Interviewer: The target is a LacI-type transcription repressor from Mycoplasmatota.

Target sequence: MKTISYKDISKMAQVSISTVSRYYNNGYVSKKTKERIDKVVKQFEYYPNHGARLIRGRDNSIFVIIPEWPQNSVKDICNGIIQAAKIHKRKVNITYSEKGVKEYIETVRFVLSWRPNSIVLFLPEINEELIEFIKTIEDTSIVIFGYDVDDLCWVKIDETHAFYLLTHKFYNSVIDNQKMVFVNDPKLNKSTSDDRIAGFKHACNELKIQYEIVDLNSRDKVAINNFNKHTRKNNISNIVCSTHELFIALSVLGDKSLRLTDIGYQSIYDHMNSYRSKIFIDYTNIGIEIENILWVHNINKTPTSKLIKPSIIQK

Starting minibinder: MEIIMFDDLTEDQKVAFADAMLDDEDGNNDDLVLSFEEDEDSDYYYLRFSYDGITALNPIEKD

The two are predicted to dock like this:
Amino acid sequence: MKTISYKDISKMAQVSISTVSRYYNNGYVSKKTKERIDKVVKQFEYYPNHGARLIRGRDNSIFVIIPEWPQNSVKDICNGIIQAAKIHKRKVNITYSEKGVKEYIETVRFVLSWRPNSIVLFLPEINEELIEFIKTIEDTSIVIFGYDVDDLCWVKIDETHAFYLLTHKFYNSVIDNQKMVFVNDPKLNKSTSDDRIAGFKHACNELKIQYEIVDLNSRDKVAINNFNKHTRKNNISNIVCSTHELFIALSVLGDKSLRLTDIGYQSIYDHMNSYRSKIFIDYTNIGIEIENILWVHNINKTPTSKLIKPSIIQK
Amino acid sequence: MEIIMFDDLTEDQKVAFADAMLDDEDGNNDDLVLSFEEDEDSDYYYLRFSYDGITALNPIEKD
């Protein structure tokens, strides 16, 4: 099989050899120049040093594309992907993107130049241009985490069911007629926030308890202080935290009388200021499910999806 | 080094620890150290938080 060099790409795309090198090595290349190189690379499927091996076919690799520095939850998902990939003798490559849809698409194009077997997508947002681009990708198995997208593989946490169960369990722990207050972190994306609130409201309505929804940024110390004043003035004790960060913030800075819920994975903070009830999300197992979906899709080419139902830990 | 019970921290110290804990959850904190400390002569385990030259202890009752 003939190997295509940087020199060949430089000629075909009418760019310098140094520009081709920057294209492959995460250097700056203008959008117009990148598009010219992309066309040449797609036509001849060229990859530097890895490409000579890949010209004959795809390697058995998984790329994970993350739109920003990962939170610990994303790292735990990646560990699960790696664990499952070892069973299938697959290599996992983790790639970070700059924020923004266009930057994310450029990162996906770069990853495709490696001709990967599979891609895991942590999307920066739901966006029509991004979804249409993803649907044009052929010969690569793709799974999206966090969003249910028609005709693609996806994995999503059932946020509504999780908060419905949490609220019921929390009520059974506190058993009083006090109003429950849901604290919503405005940093949370709207789809997730709406689903979590819906689960909380559904449970409150079934239990016939009064409730309040309060936006509270876990990093806003003035807002936390005002929230403390609000809770003391109104004899509010029962707080459902929409995020692990709100649990931490209120555990440290909140009134000692508060009864809190938590959401997350294994945490040393489980021992600090006891939550009454916690949504436990096994992020490592989510990573295992993601790899299994990709593995099956590589075989049968039929999209499959998984809606994850977390468990509740009661104290 | 100063060792304080967590509940005895000043408000400014609590704010500093809260920010450190939140940064740790974002994977952006190299300076917060967390450990368990067992005292065999006590009814308590201690969750130990070390940040910015201050060590705070949170007691946890033994079962």

Designer: All structures and outcomes here are computed predictions, untested by experiment.

Interviewer: What does F49W do to the binder?

Designer: It ranks about level with the starting design, which remains the parent. Tryptophan on strand 3 lies against the target's Y269 and M272, as phenylalanine does. The bigger ring finds no new partner, while binder E25 stops packing on Y269 and binder N58 on M272.

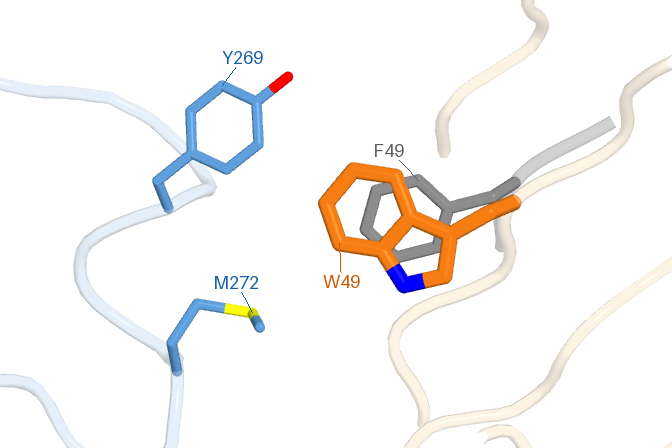
F49W beside target Y269 and M272, with the old side chain gray, the new one orange and target residues blue. The close-ups each come from a single predicted structure, whose polar contacts are dashed; the description keeps to bonds found in a majority of the models.

Interviewer: And L22D+D24W+I60S?

Designer: That variant ranks far lower. In the parent's helix, L22 rests against target R219, E245 and I248, and the D24 backbone hydrogen-bonds to target N72. On strand 4, I60 meets target H271. The variant cannot be placed reliably. Swapping leucine for a negative charge beside E245 may be costly, but any of the edits could contribute.

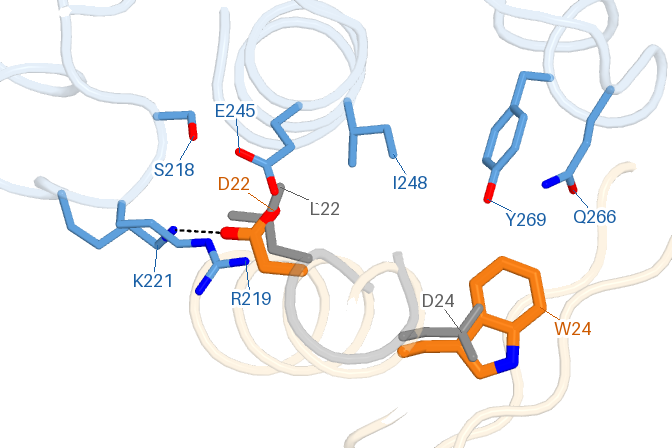
L22D and D24W, with target R219, E245, I248 and Y269.

Interviewer: How about L22Q+L47Y+N58A+I60T?

Designer: It ranks lower. Q22 keeps leucine's contacts and adds hydrogen bonds to target S218, K221 and E245. On the strands, Y47 bonds to target I268 and T60 to target H271 and N273. However, A58 gives up target M272, and the binder's F6 and F49 lose some packing. The new bonds may not repay that loss and the cost of taking polar groups out of water.

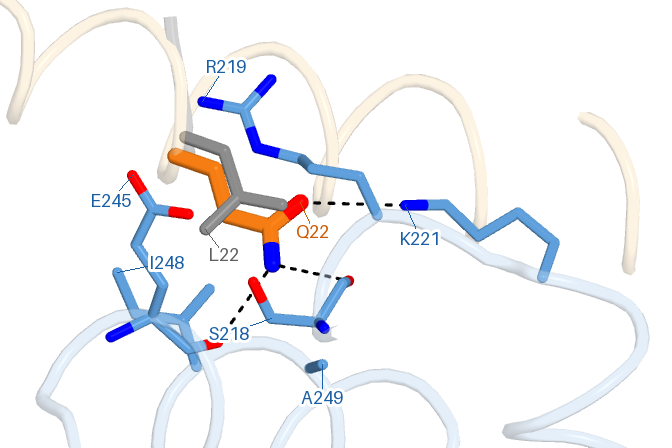
L22Q among target S218, R219, K221, E245 and I248.

Interviewer: What happens with L34A alone?

Designer: It ranks higher and becomes the parent. Leucine on strand 2 touches target I268 and Y269, whereas alanine keeps only I268. Meanwhile, binder D24 and L32 gain contact with Y269, which suggests that the smaller side chain lets them settle around that ring.

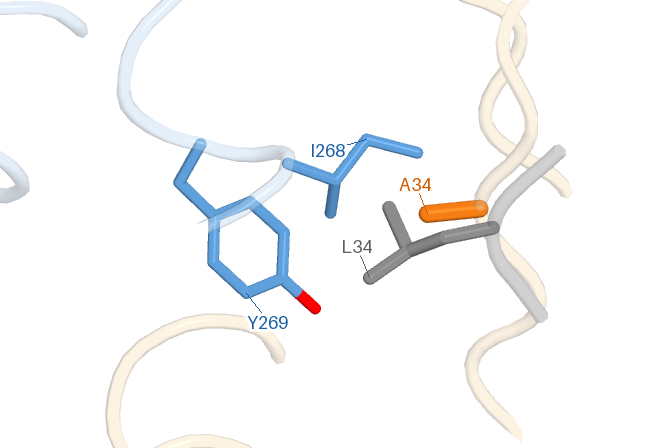
L34A next to target I268 and Y269.

Interviewer: Where does V15E+A18L+D26Q+F36L land?

Designer: Higher, so all four edits carry forward. In the helix, A18 reaches only target V252 and L253, while leucine extends to K221, I248 and A249 too. Q26 trades a salt bridge with target R219 and a likely repulsion from target E245 for hydrogen bonds to both. E15 keeps valine's contact with K221 and adds L253. On strand 2, L36 packs against target H271, where phenylalanine only grazes target I268. Fuller hydrophobic packing and less repulsion are plausible reasons, though no edit is isolated.

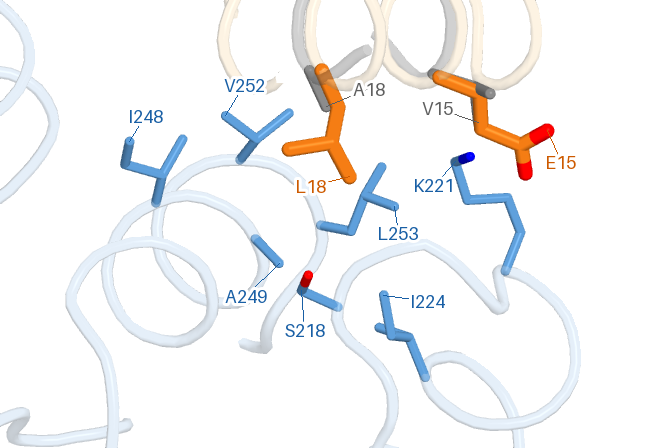
A18L and V15E, with target K221, I248, A249, V252 and L253.

Interviewer: What about D7E+E15M+L22F?

Designer: This one ranks lower. E7, in a loop, preserves the salt bridge to target K256, and M15 and F22 keep their predecessors' partners. The losses lie elsewhere in the helix: D19 and D23 no longer pair with target R219, and M21 leaves target M272. Perhaps the bulky ring shifts the helix, but the other edits may also matter.

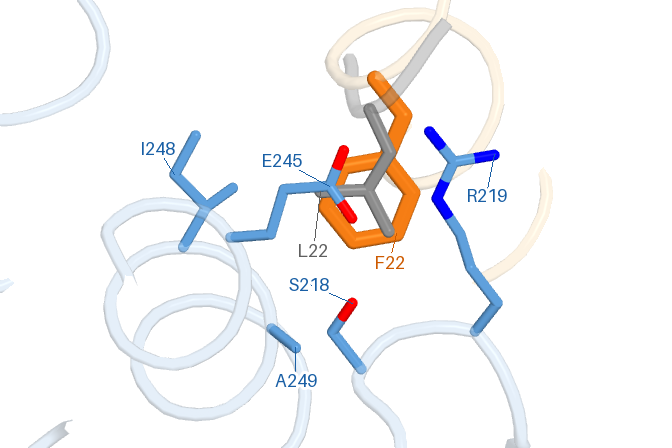
L22F beside target S218, R219, E245 and I248.

Interviewer: And I4V?

Designer: The rank is essentially unchanged, and the parent keeps I4. Neither side chain makes lasting contact with the target from strand 1, so removing a methyl group probably matters little.

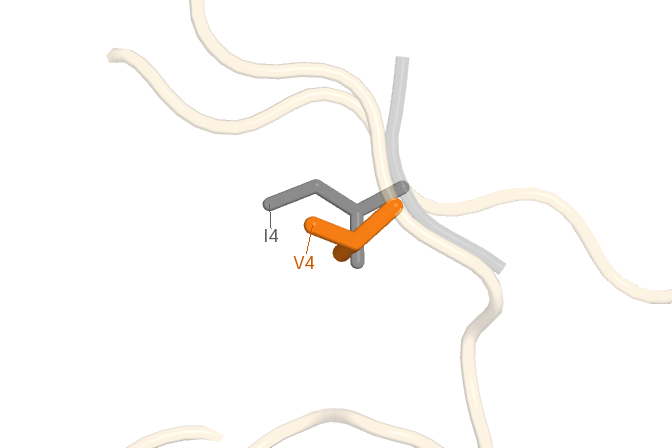
I4V, with no target residue near enough to draw.

Interviewer: How does E15H fare?

Designer: About the same as the parent, so E15 stays. Histidine lies against target K221 and L253, like glutamate. Binder K14 gains contact with L253, while binder D19 loses its salt bridge to target R219. This helix position appears not to need a negative charge.

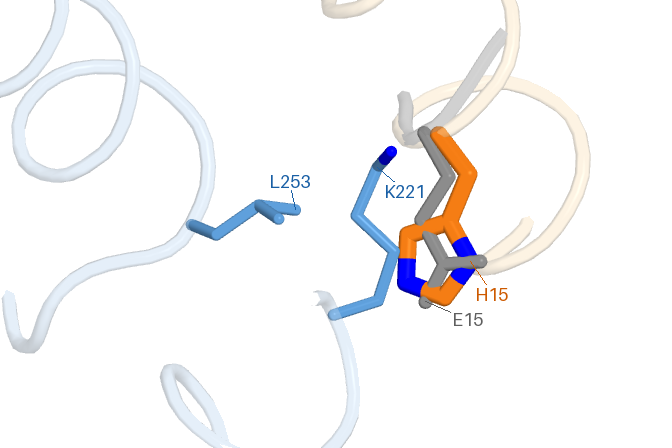
E15H alongside target K221 and L253.

Interviewer: What does E25N change?

Designer: It leaves the rank roughly where it is and is not kept. Glutamate, late in the helix, packs against target H244, I248 and Y269 and hydrogen-bonds to S267. Of those, asparagine keeps only I248, but the backbone bond to target N72 survives. The longer side chain's extra contacts seem dispensable here.

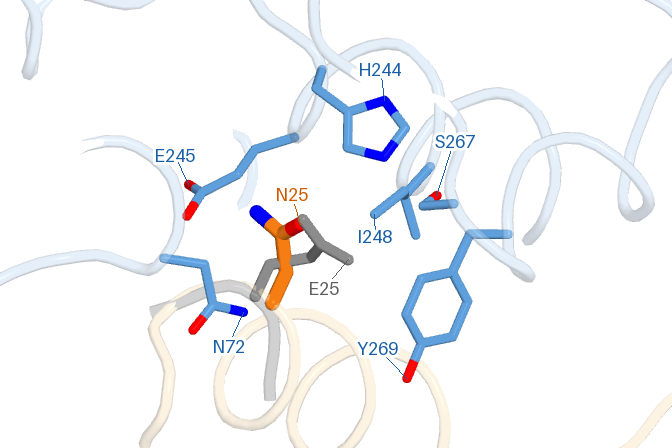
E25N with target N72, H244, I248, S267 and Y269.

Interviewer: And L18I+E25T+L32M?

Designer: It ranks far below the parent. Position 18 loses target I248, T25 retains only target N72 and Y269, and M32, in a loop, merely brushes Y269 where leucine packs against it. Binder D19 and Q26 also lose their bonds to target R219, and binder M21 leaves target V252. Isoleucine and threonine branch close to the backbone, which tends to suit helices less well and may contribute.

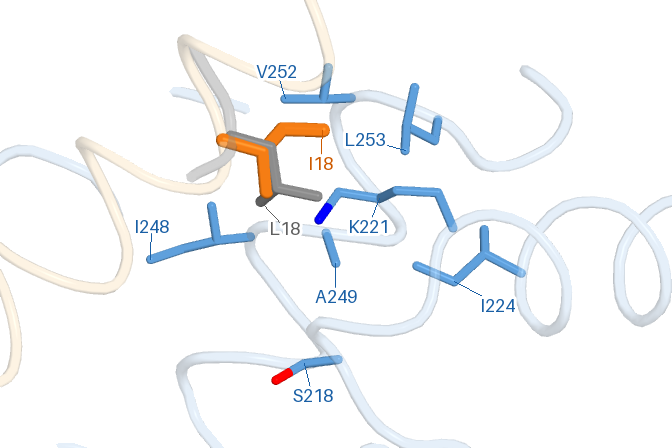
L18I amid target K221, I248, A249, V252 and L253.

Interviewer: What comes of K14D+L22S+D23Y+L32M?

Designer: A far lower rank. No dependable bound arrangement emerges, so only the parent's contacts offer clues. There, K14 hardly reaches the target and L32 meets target Y269, while L22 sits between target R219 and I248, and D23 pairs with that arginine. Removing both leucine's bulk at 22 and the neighbouring charge could undermine this part of the helix.

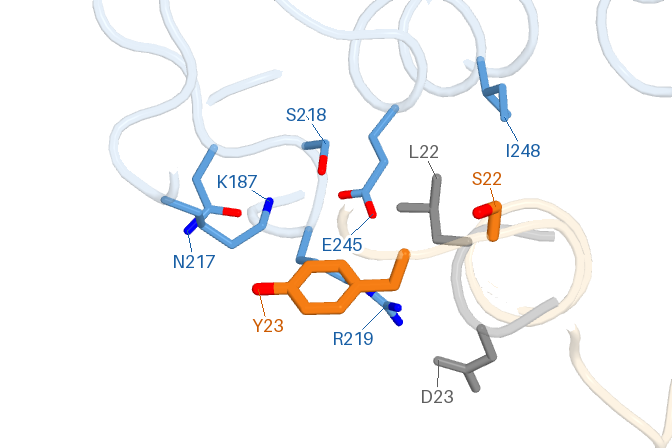
L22S and D23Y laid onto the parent's pose, near target R219, E245 and I248.

Interviewer: How about G27A+F49Y+N58S?

Designer: That also ranks far lower. Y49 keeps phenylalanine's partners, target Y269 and M272. In the loop, A27 skims target N72 much as glycine does, and S58 loses only faint contacts with target H271 and M272. Binder M21 does come off target V252, but the contacts don't explain so large a drop.

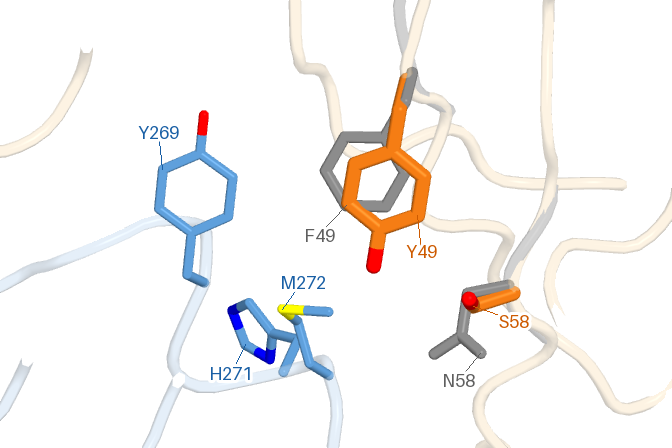
F49Y and N58S, with target Y269, H271 and M272.

Interviewer: And V33I+F49I+D63N?

Designer: The variant ranks higher and is the new parent. Position 33 on strand 2 and position 63 at the tail have no stable target contact before or after. I49 only grazes target Y269 and M272, and binder L32 loosens from Y269. In exchange, binder A34 reaches Y269, L36 adds target I268, and Y45 hydrogen-bonds to target H271. Less bulk at 49 may let the sheet sit differently, though the credit cannot be divided.

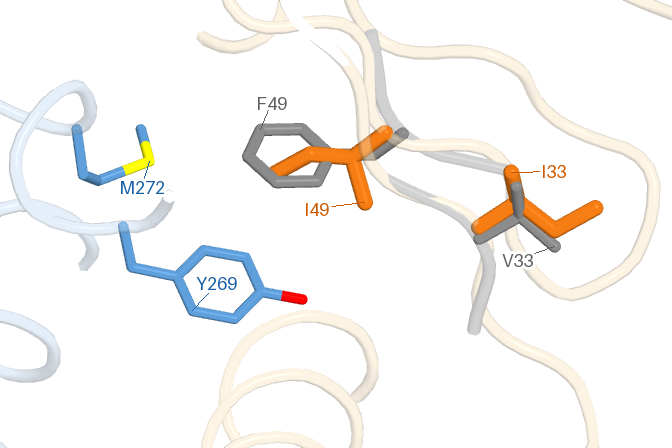
F49I and V33I, with target Y269 and M272.

Interviewer: Where does D23E+L32F+S35P+I60M rank?

Designer: Far lower, with no trustworthy placement on the target. In the parent, D23 pairs with target R219 and I60 rests on target H271, while L32 and S35 lightly touch target Y269 and I268, respectively. Proline lacks a backbone NH and could disrupt strand 2, but that is only one possible cause.

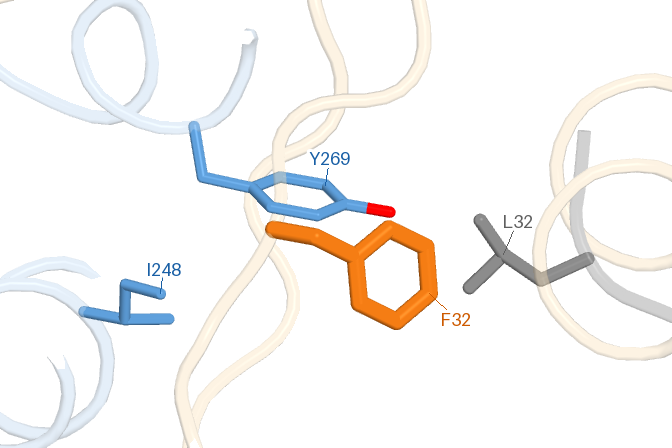
L32F laid onto the parent's pose, near target I248 and Y269.

Interviewer: What about L22V+E25D+L36V?

Designer: It falls far below the parent. V22 loses target S218. D25 hydrogen-bonds to target H244 instead of packing against it and adds a backbone bond to target Y265. V36 keeps target I268 and H271. Elsewhere, binder D24 loses its bond to target N72, and binder Y45 leaves H271. Shortening three side chains together may disturb the fit of both helix and sheet.

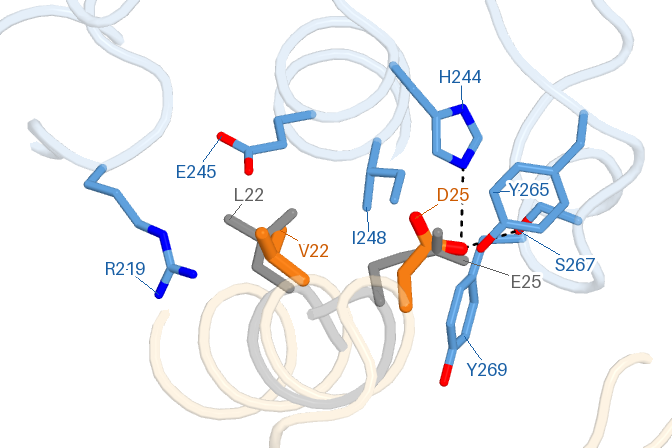
E25D and L22V, with target R219, H244, I248, Y265 and Y269.

Interviewer: And Q26N?

Designer: It roughly ties with the parent, which keeps Q26. At the helix's end, the shorter amide still hydrogen-bonds to target E245 but no longer to target R219, suggesting that the arginine bond is not essential at this position.

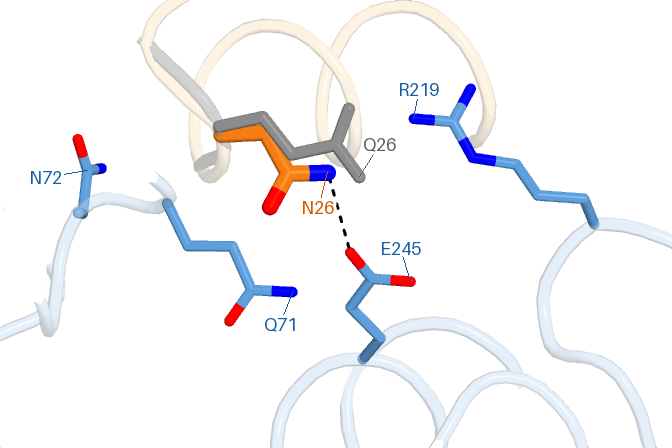
Q26N near target Q71, N72, R219 and E245.

Interviewer: Which design is best overall?

Designer: The one carrying V15E+A18L+D26Q+V33I+L34A+F36L+F49I+D63N. It ranks far higher than the start, and its interface is predicted with confidence.

Final sequence: MEIIMFDDLTEDQKEAFLDAMLDDEQGNNDDLIASLEEDEDSDYYYLRISYDGITALNPIEKN

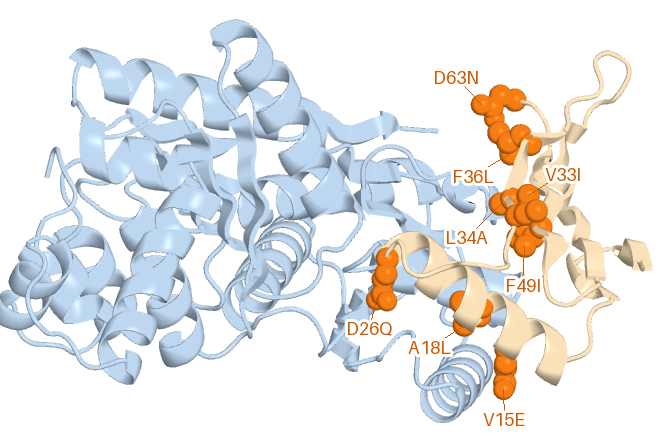
The final complex, with the target pale blue, the binder pale orange and side chains that differ from the start as orange spheres.

Interviewer: So what does this target want from a binder?

Designer: The predictions favor a helix that lays hydrophobic L18, M21 and L22 over the target's patch around I248 and V252, with binder F6 alongside. Acidic residues border it: binder D19 and D23 pair with target R219, D19 also with target K221, and D7 with target K256. The binder's backbone at 24 and 25 bonds to target N72, and a neutral amide at 26 appears to suit target E245. Position 15 accepts glutamate or histidine, and 25 glutamate or asparagine.

The binder's sheet covers target I268, Y269, H271 and M272 using A34, L36, Y45, L47, N58 and I60. A small side chain at 34 is the only gain shown by a lone edit, while aliphatic residues at 36 and 49 arrive within higher-ranking combinations.

The predictions disfavor every variant that replaces binder L22 or L32, as well as those putting isoleucine at 18, threonine or aspartate at 25, proline at 35 or tyrosine at 49. Each comes with other edits, so these cautions are tentative. Extra hydrogen bonds do not ensure a higher rank when the surrounding packing is lost.